The target is a bacterial Arc-like DNA binding domain-containing protein.

Target sequence: MAKKESSTKSFVLRVDAETMDAIEKWAADEFRSTNGQLQWIIAEALKKSGRIKKSRNPKPEQEEEEENT

Starting antibody Fv, with each chain numbered sequentially: VH: QVQLVQSGAEVKKPGSSVKVSCKASGGTFKLYPVSWVRQAPGQGLEYLGYIDFVEDKANYNEKFKGRVTITADKSTSTAYMELSSLRSEDTAVYYCARDQPPSPLSPESSFVWGQGTMVTVSS VL: DVVMTQSPLSLPVTLGQPASISCRSSQSLSPEDAYRSLNWFQQRPGQSPRRLIYKLSNRDSGVPDRFSGSGSGTDFTLKISRVEAEDVGVYYCMQSLNRLMTFGQGTKLEIK

This is the structural model for those sequences.
């Protein structure tokens, strides 16, 4: 039997034409399909907002220490 | 840290094909396209095409008129470039390259190149 | 098709002196496209290329501040304020626009 592809969900996003033209231009300049560009934008926004769990333990924030020579 | 590791050097006869691999380590493979560039001995850089892994869609420099095929295997994080109907002027080092924007695990931006794959086309 | 033309093709420079490399596009870029699409690469002898400048004037990570990029319209410039021995190599401008990378022919920088 062929393996089942990974699950995806879809949604229809409606934006004004000017916004879509800008996204399509951006995709062309970044060497992506429009879908690929949108996925990258969404992934970056999710990372910045902290809404995606990281696959590795985050490093703890450490206090700065001066190093003596 | 992202690295691109390419397959080894090849010697080919005119009229045959070559397939070069480019394996990515680190980072989110499918969100970052891979481009292919070659450099003939003593010459400049020449663009071949790229692949977008989200749509599994390649785009090519028209100069190569269907001789180049770029594909990917997402399960191994590997891109491939195949050049057919080889000619002596196809002798070059073939590079893969990828833009790596900042991320939490790699906070500095870079443009990453593979080490290059020498392809020699001779009788 | 756009052609990117570099000058000079060979650039001998005395250590510690400034260097300037020009890149000209065969077609005028809008300010927006110039800002987004113009890159500079360095290729040291025997190595893969390395990006120095992206989006016209932004230094890539780890690139010393003696490198700077500028330009508009058809004319773009890479400057090195003080050339060091490690700067020997070939420098390429590149336009990345509309699904195409277009490289200049390269400028070989050498120490006198």
């Amino acid at each position: 039997m062929a393996k089942k592809e990974s699950s995806t969900k879809s949604f229809v996003l409606r934006v004004d034409a000017e916004t879509m033209d800008a996204i399509e231009k951006w995709a062309a300049d970044e060497f992506r399909s429009t879908n690929g560009q949108l996925q990258w934008i969404i992934a970056e926004a999710l990372k910045k907002s902290g809404r995606i769990k990281k696959s590795r333990n985050p490093k703890p924030e450490q206090e700065e220490e001066e190093e003596n020579t | 840290q992202v690295q691109l590791v390419q397959s080894g050097a090849e010697v080919k006869k005119p009229g045959s094909s070559v397939k070069v691999s480019c394996k990515a380590s680190g980072g989110t493979f499918k969100l970052y396209p891979v481009s292919w560039v070659r450099q003939a001995p003593g010459q400049g850089l020449e663009y071949l095409g790229y692949i977008d892994f989200v749509e599994d869609k390649a785009n090519y420099n028209e100069k190569f008129k269907g001789r180049v095929t770029i594909t990917a295997d997402k399960s191994t994080s590997t891109a491939y470039m195949e050049l057919s109907s080889l000619r002596s002027e196809d002798t070059a080092v073939y590079y893969c390259a990828r833009d790596q924007p900042p991320s939490p695990l790699s906070p500095e931006s870079s443009f990453v190149w593979g080490q290059g794959t020498m392809v020699t086309v001779s009788s | 098709d756009v052609v990117m033309t570099q000058s000079p093709l060979s650039l001998p420079v005395t250590l510690g002196q400034p260097a300037s490399i020009s890149c000209r596009s065969s077609q005028s870029l809008s300010p927006e496209d110039a800002y987004r699409s113009l890159n500079w690469f360095q290729q040291r002898p025997g190595q893969s290329p390395r990006r120095l400048i992206y989006k016209l004037s932004n230094r890539d990570s780890g690139v010393p501040d003696r490198f700077s990029g500028s330009g508009s319209g058809t004319d773009f410039t890479l400057k090195i304020s003080r050339v060091e021995a490690e700067d020997v190599g070939v420098y390429y401008c590149m336009q990345s626009l509309n699904r195409l990378m277009t490289f200049g022919q390269g400028t070989k920088l050498e120490i006198k």

All structures and binding changes here are computed predictions, not laboratory measurements.

For the heavy Asp52Trp variant, predicted affinity declines from that of the starting design, which serves as the baseline. Asp52, in CDR-H2, lies against target Arg32 and Ser33 and hydrogen-bonds to the serine's backbone and side chain. Tryptophan is probably too bulky here and cannot accept those bonds, though the variant has no reliable pose to inspect.

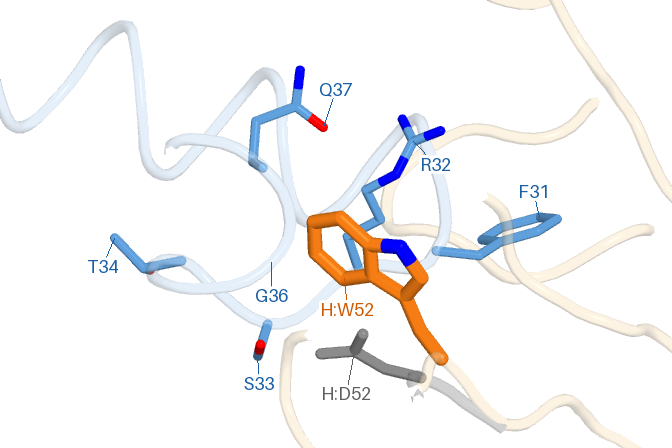
Heavy Asp52Trp overlaid on the baseline pose, with the old side chain gray, the new one orange and target residues, including Arg32 and Ser33, blue. Here and below, any dashes link polar atoms that lie close in one sampled model; some don't hold up in repeat predictions, and the text doesn't count them.

With heavy Tyr32Glu and light Arg99Ile, modelled affinity is seemingly lower than the baseline's. The substitutions remove a ring that packs and hydrogen-bonds with target Trp40 and a side chain that bonds to the target Arg32 backbone. Either loss could matter, and the complex cannot be modelled with confidence.

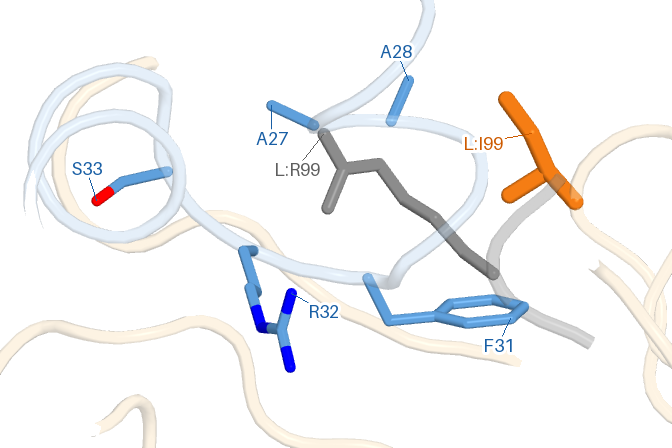
Light Arg99Ile beside target Ala28, Phe31 and Arg32.

The heavy Pro101Ser and light Leu97Asp variant's predicted affinity probably stays level with the baseline. Light Asp97 takes over the salt bridge to target Lys25 from light Asp33, but also inherits its closeness to the negative target Asp29. Heavy Ser101 only grazes the target, and new packing by heavy Leu105 and Ser106 around target Trp40 brings no net gain.

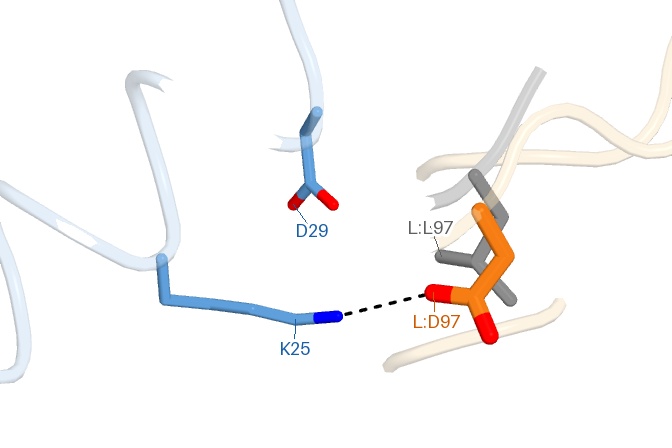
Light Leu97Asp with target Lys25 and Asp29.

For light Asn98Pro with light Leu100Gly, both in CDR-L3, computed affinity holds steady. Proline gives up hydrogen bonds to target Lys25 and Asp29, while glycine, like leucine, hardly reaches target Phe31. The binder shifts and light Glu32 pairs with target Lys25 in place of light Asp33, so the new contacts may offset the losses.

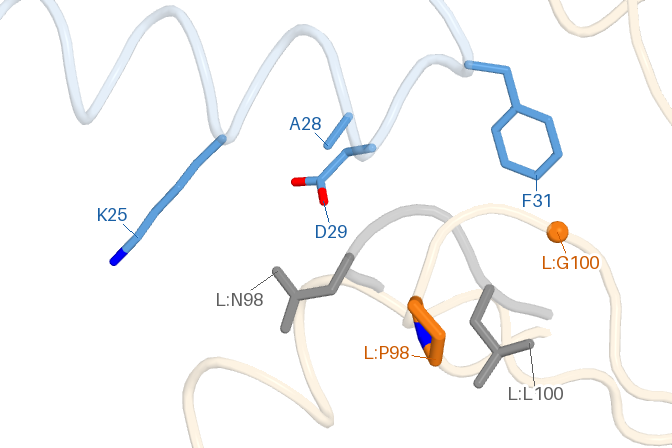
Light Asn98Pro and Leu100Gly near target Lys25, Asp29 and Phe31.

The heavy Pro101Lys variant's predicted affinity is much higher than the baseline's. In CDR-H3, proline only brushes target Trp40, whereas lysine bonds to the target Asp29 backbone, lies along target Glu30 and bonds to it through its own backbone. A flexible, positive hydrogen-bond donor plausibly suits this acidic patch. The pose moves, bringing heavy Leu105 onto target Trp40 and Ile41, although the serine variant gains that packing without net benefit. Heavy Lys101 is carried forward.

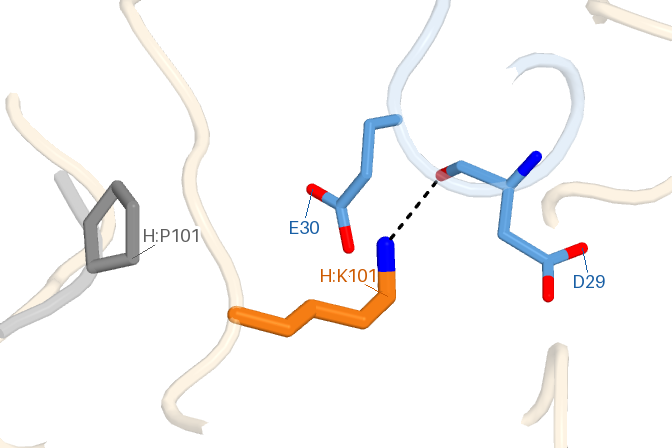
Heavy Pro101Lys by target Asp29 and Glu30, with the earlier binder overlaid on the new pose.

With heavy Ser35Leu and heavy Asp52Glu, expected affinity probably rises above the baseline. Leucine packs against target Phe31, which serine scarcely reaches. Glutamate keeps aspartate's contacts with target Arg32 and Ser33 on a longer side chain, while neighbouring heavy Val54 and Glu55 lose some packing. This variant alone cannot apportion the gain, and both substitutions join the baseline.

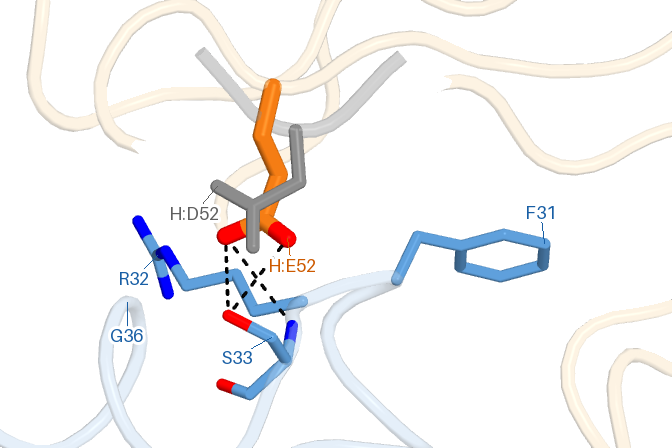
Heavy Asp52Glu by target Arg32 and Ser33, with the earlier binder overlaid on the new pose.

For heavy Glu55Gln with light Arg99Leu, predicted affinity declines. In a shifted pose, glutamine hydrogen-bonds to target Ser33 instead of target Asn35. Leucine still lies against target Ala28 and Phe31 but cannot make arginine's bond to the target backbone. Either change in polar contacts could be responsible.

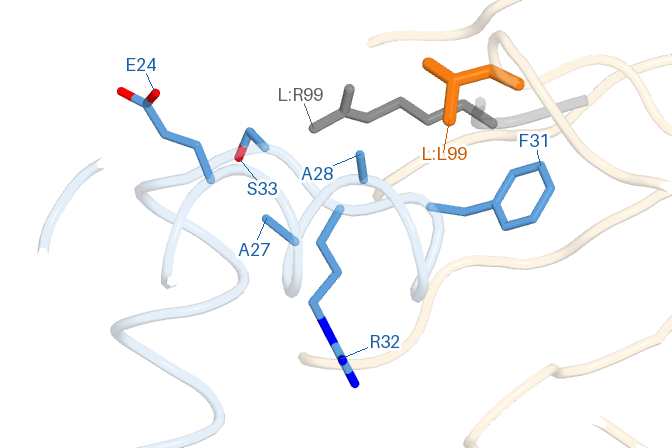
Light Arg99Leu among target Ala28, Phe31 and Arg32.

The heavy Leu35Ser reversion seemingly has the same computed affinity as the baseline. Heavy residue 35 and light Arg99 both lose their packing against target Phe31 at no evident cost, which points to heavy Glu52 as the source of the earlier gain. The baseline keeps heavy Leu35.

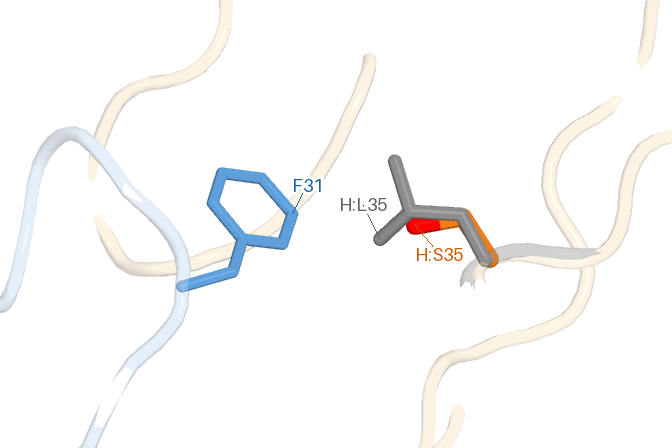
Heavy Leu35Ser and target Phe31, with the earlier binder overlaid on the new pose.

The heavy Glu52Asp and light Arg36Ile variant's modelled affinity probably sinks below the baseline. Aspartate retains the bonds to target Ser33 but no longer rests on target Arg32. In CDR-L1, isoleucine loses arginine's salt bridge to target Asp29 and its packing against target Lys25, which also parts from light Glu32. Both substitutions may contribute.

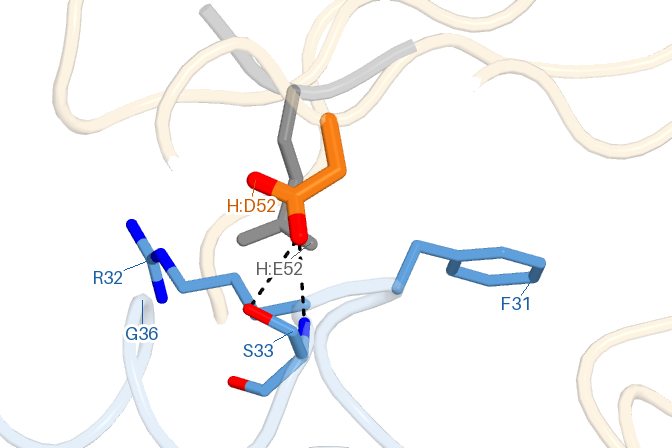
Heavy Glu52Asp next to target Arg32 and Ser33.

For heavy Gly26Asn with heavy Tyr32Arg, both in CDR-H1, predicted affinity falls. Asparagine merely skims target Glu65. Arginine gives up tyrosine's hydrogen bond and packing with target Trp40 and puts a positive charge near target Arg32, making it the likelier cause.

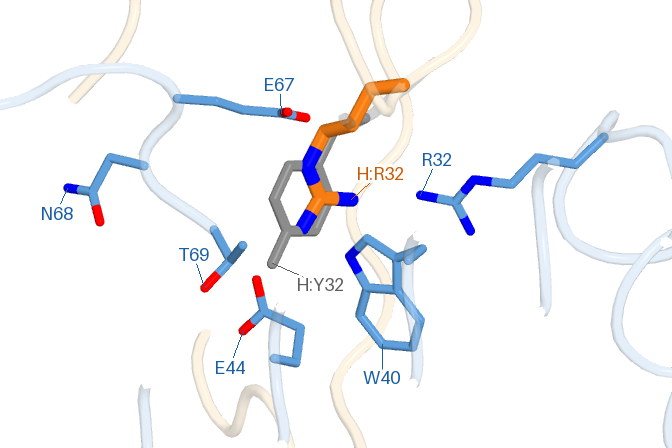
Heavy Tyr32Arg with target Arg32, Trp40 and Glu44.

With heavy Leu31Phe and heavy Glu52Asp, computed affinity appears lower than the baseline's. Phenylalanine preserves leucine's contacts and extends to target Ala43, while aspartate keeps its hydrogen bonds but loses packing against target Arg32 and Ser33. This fits a preference for the longer acid, though a cost from the larger ring cannot be excluded.

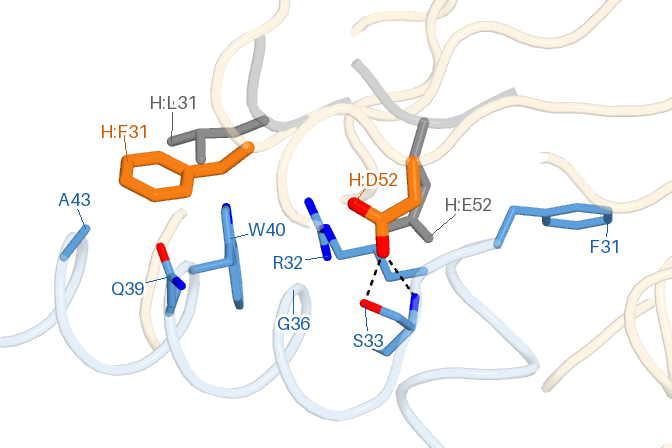
Heavy Leu31Phe and Glu52Asp near target Arg32, Ser33, Trp40 and Ala43.

The heavy Lys101Pro and light Leu97Tyr variant's predicted affinity probably drops below the baseline. Light residue 97 makes no lasting target contact as either leucine or tyrosine. Proline removes the bond to the target Asp29 backbone, and as the pose moves, light Arg36 stops packing against that residue. Losing the lysine is the likely cause, mirroring the gain on adding it.

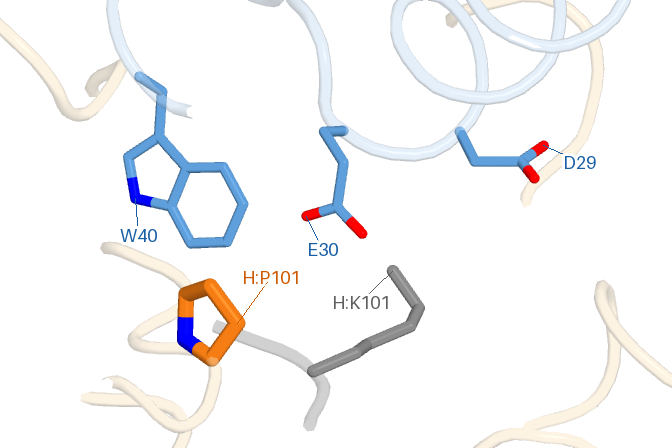
Heavy Lys101Pro with target Asp29, Glu30 and Trp40.

For the light Arg99Gln variant, modelled affinity holds steady. Glutamine stays against target Ala28 and Phe31 and bonds to the backbone of target Ala28 instead of Arg32, while heavy Gln100 gains bonds to target Arg32 and Trp40. A positive charge therefore seems unnecessary here, though the baseline keeps arginine.

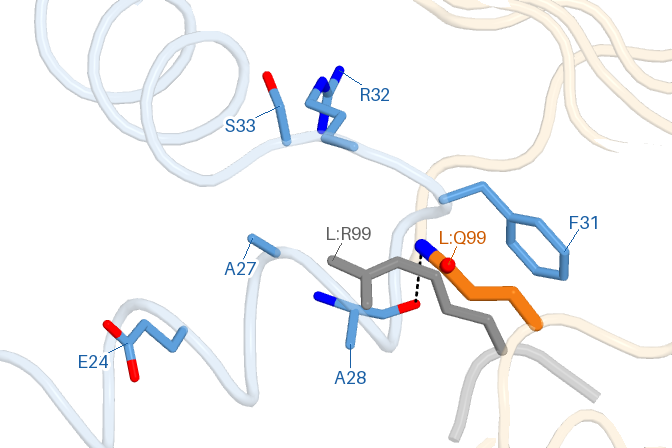
Light Arg99Gln beside target Ala28, Phe31 and Arg32.

With heavy Leu35Ser and light Met101Trp, predicted affinity is seemingly higher than the baseline's. Serine largely withdraws from target Phe31, while tryptophan takes methionine's place against that ring, and heavy Gln100 gains a bond to target Arg32. Because heavy Leu35Ser alone is neutral, the gain probably comes from tryptophan's broad aromatic surface, perhaps helped by the room serine leaves. Both substitutions enter the baseline.

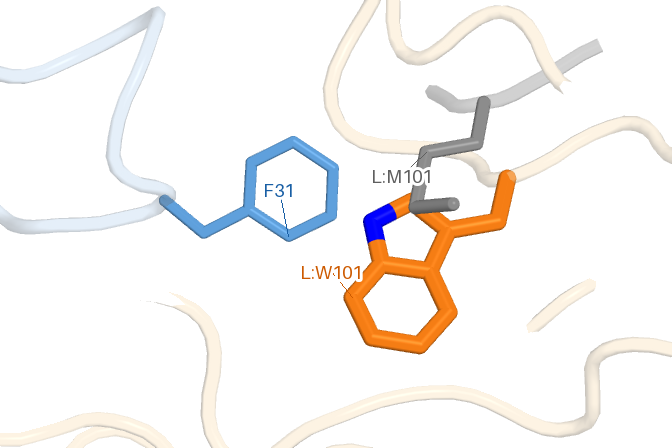
Light Met101Trp and target Phe31.

The heavy Asp99Arg and light Ser96Trp variant's expected affinity probably sinks below the baseline. Arginine turns a like-charge approach to target Glu30 into a salt bridge, and tryptophan touches target Asp29 as well as Phe31. These favorable-looking contacts do not explain the decline. The binder adopts a different pose, which may mean the larger side chains do not fit the previous one.

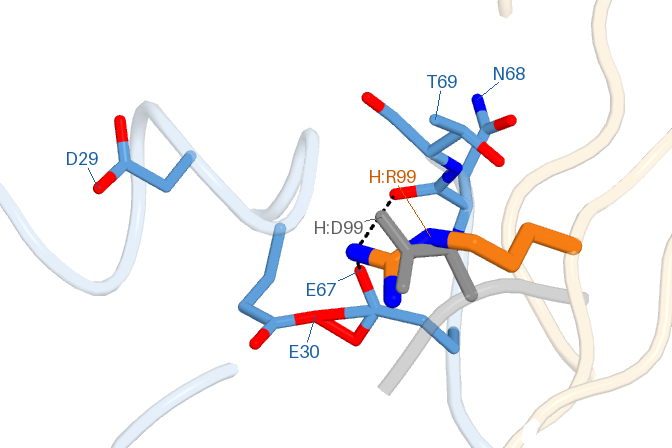
Heavy Asp99Arg near target Asp29 and Glu30.

For heavy Tyr32Phe with heavy Lys101Arg, computed affinity declines. Phenylalanine stays against target Trp40 but lacks the hydroxyl that bonds to target Trp40 and Glu44. Arginine keeps the bond to the target Asp29 backbone and adds a salt bridge to target Glu30, yet the pose shifts and heavy Pro33 and Gln100 lose contacts with target Arg32. The missing hydroxyl is a plausible cause, but neither substitution is tested alone.

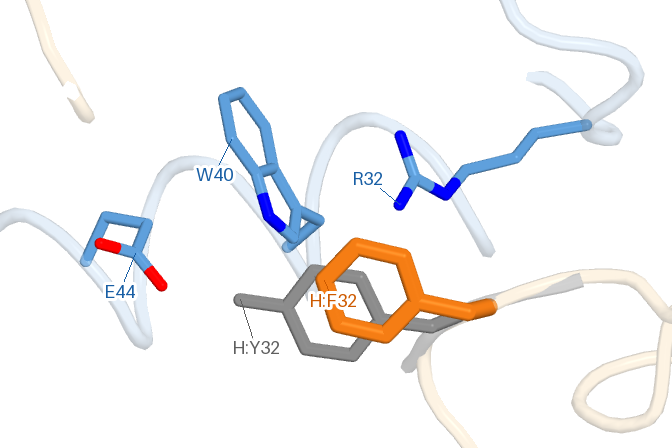
Heavy Tyr32Phe with target Arg32, Trp40 and Glu44.

With heavy Glu55Tyr and heavy Asp99Leu, predicted affinity is far lower than the baseline's. A bulky ring replaces the glutamate that touches target Ser33 and bonds to target Asn35, and a hydrophobic side chain replaces the aspartate near target Glu30. No dependable pose emerges, so contacts cannot show which does the damage.

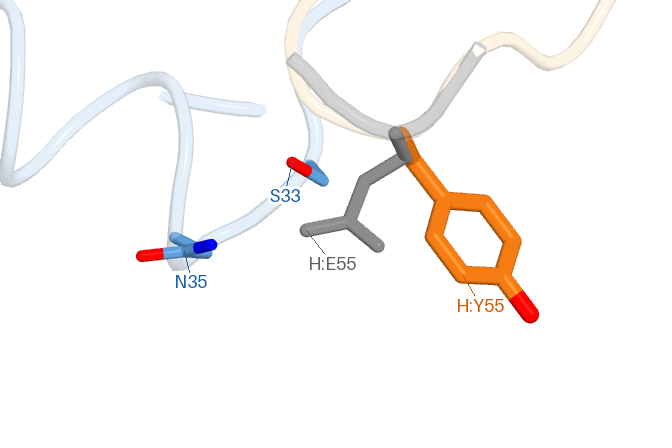
Heavy Glu55Tyr overlaid on the baseline pose, by target Ser33 and Asn35.

The best design overall carries heavy Asp52Glu, heavy Pro101Lys and light Met101Trp, with heavy residue 35 back at serine. Its predicted binding is far better than the starting design's, and its interface is modelled with moderate confidence.

Final sequence: VH: QVQLVQSGAEVKKPGSSVKVSCKASGGTFKLYPVSWVRQAPGQGLEYLGYIEFVEDKANYNEKFKGRVTITADKSTSTAYMELSSLRSEDTAVYYCARDQKPSPLSPESSFVWGQGTMVTVSS VL: DVVMTQSPLSLPVTLGQPASISCRSSQSLSPEDAYRSLNWFQQRPGQSPRRLIYKLSNRDSGVPDRFSGSGSGTDFTLKISRVEAEDVGVYYCMQSLNRLWTFGQGTKLEIK

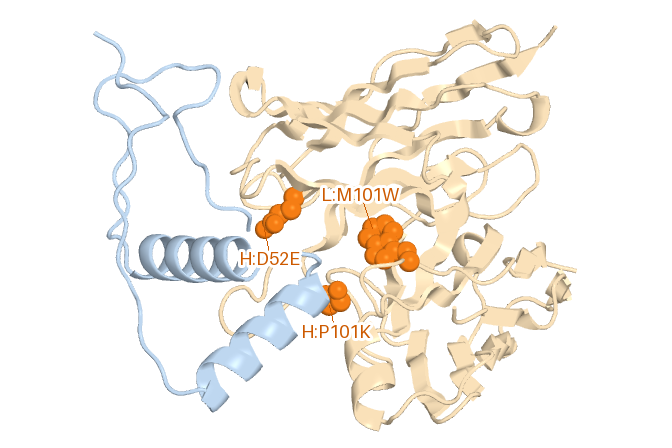
The whole final complex, with the target pale blue, the binder pale orange and side chains that differ from the start as orange spheres.

Against this target, the predictions most clearly favor lysine at heavy 101, facing target Asp29 and Glu30. They also favor the longer acid, glutamate, at heavy 52 against target Arg32 and Ser33, and tryptophan at light 101 against target Phe31. Paired substitutions give less certain support for keeping tyrosine at heavy 32 by target Trp40 and Glu44, glutamate at heavy 55 by target Asn35, and arginine at light 36 by target Asp29. Light 99 accepts arginine or glutamine, each able to bond to the target backbone.

The predictions disfavor proline at heavy 101 and tryptophan at heavy 52. Variants with hydrophobic residues at light 99, or larger ones at heavy 55, heavy 99 or light 96, also fare worse, though always alongside another substitution. An added salt bridge is not enough by itself, and the modelled interface seems to reward new contacts that leave the surrounding ones at target Phe31, Arg32, Ser33 and Trp40 largely in place.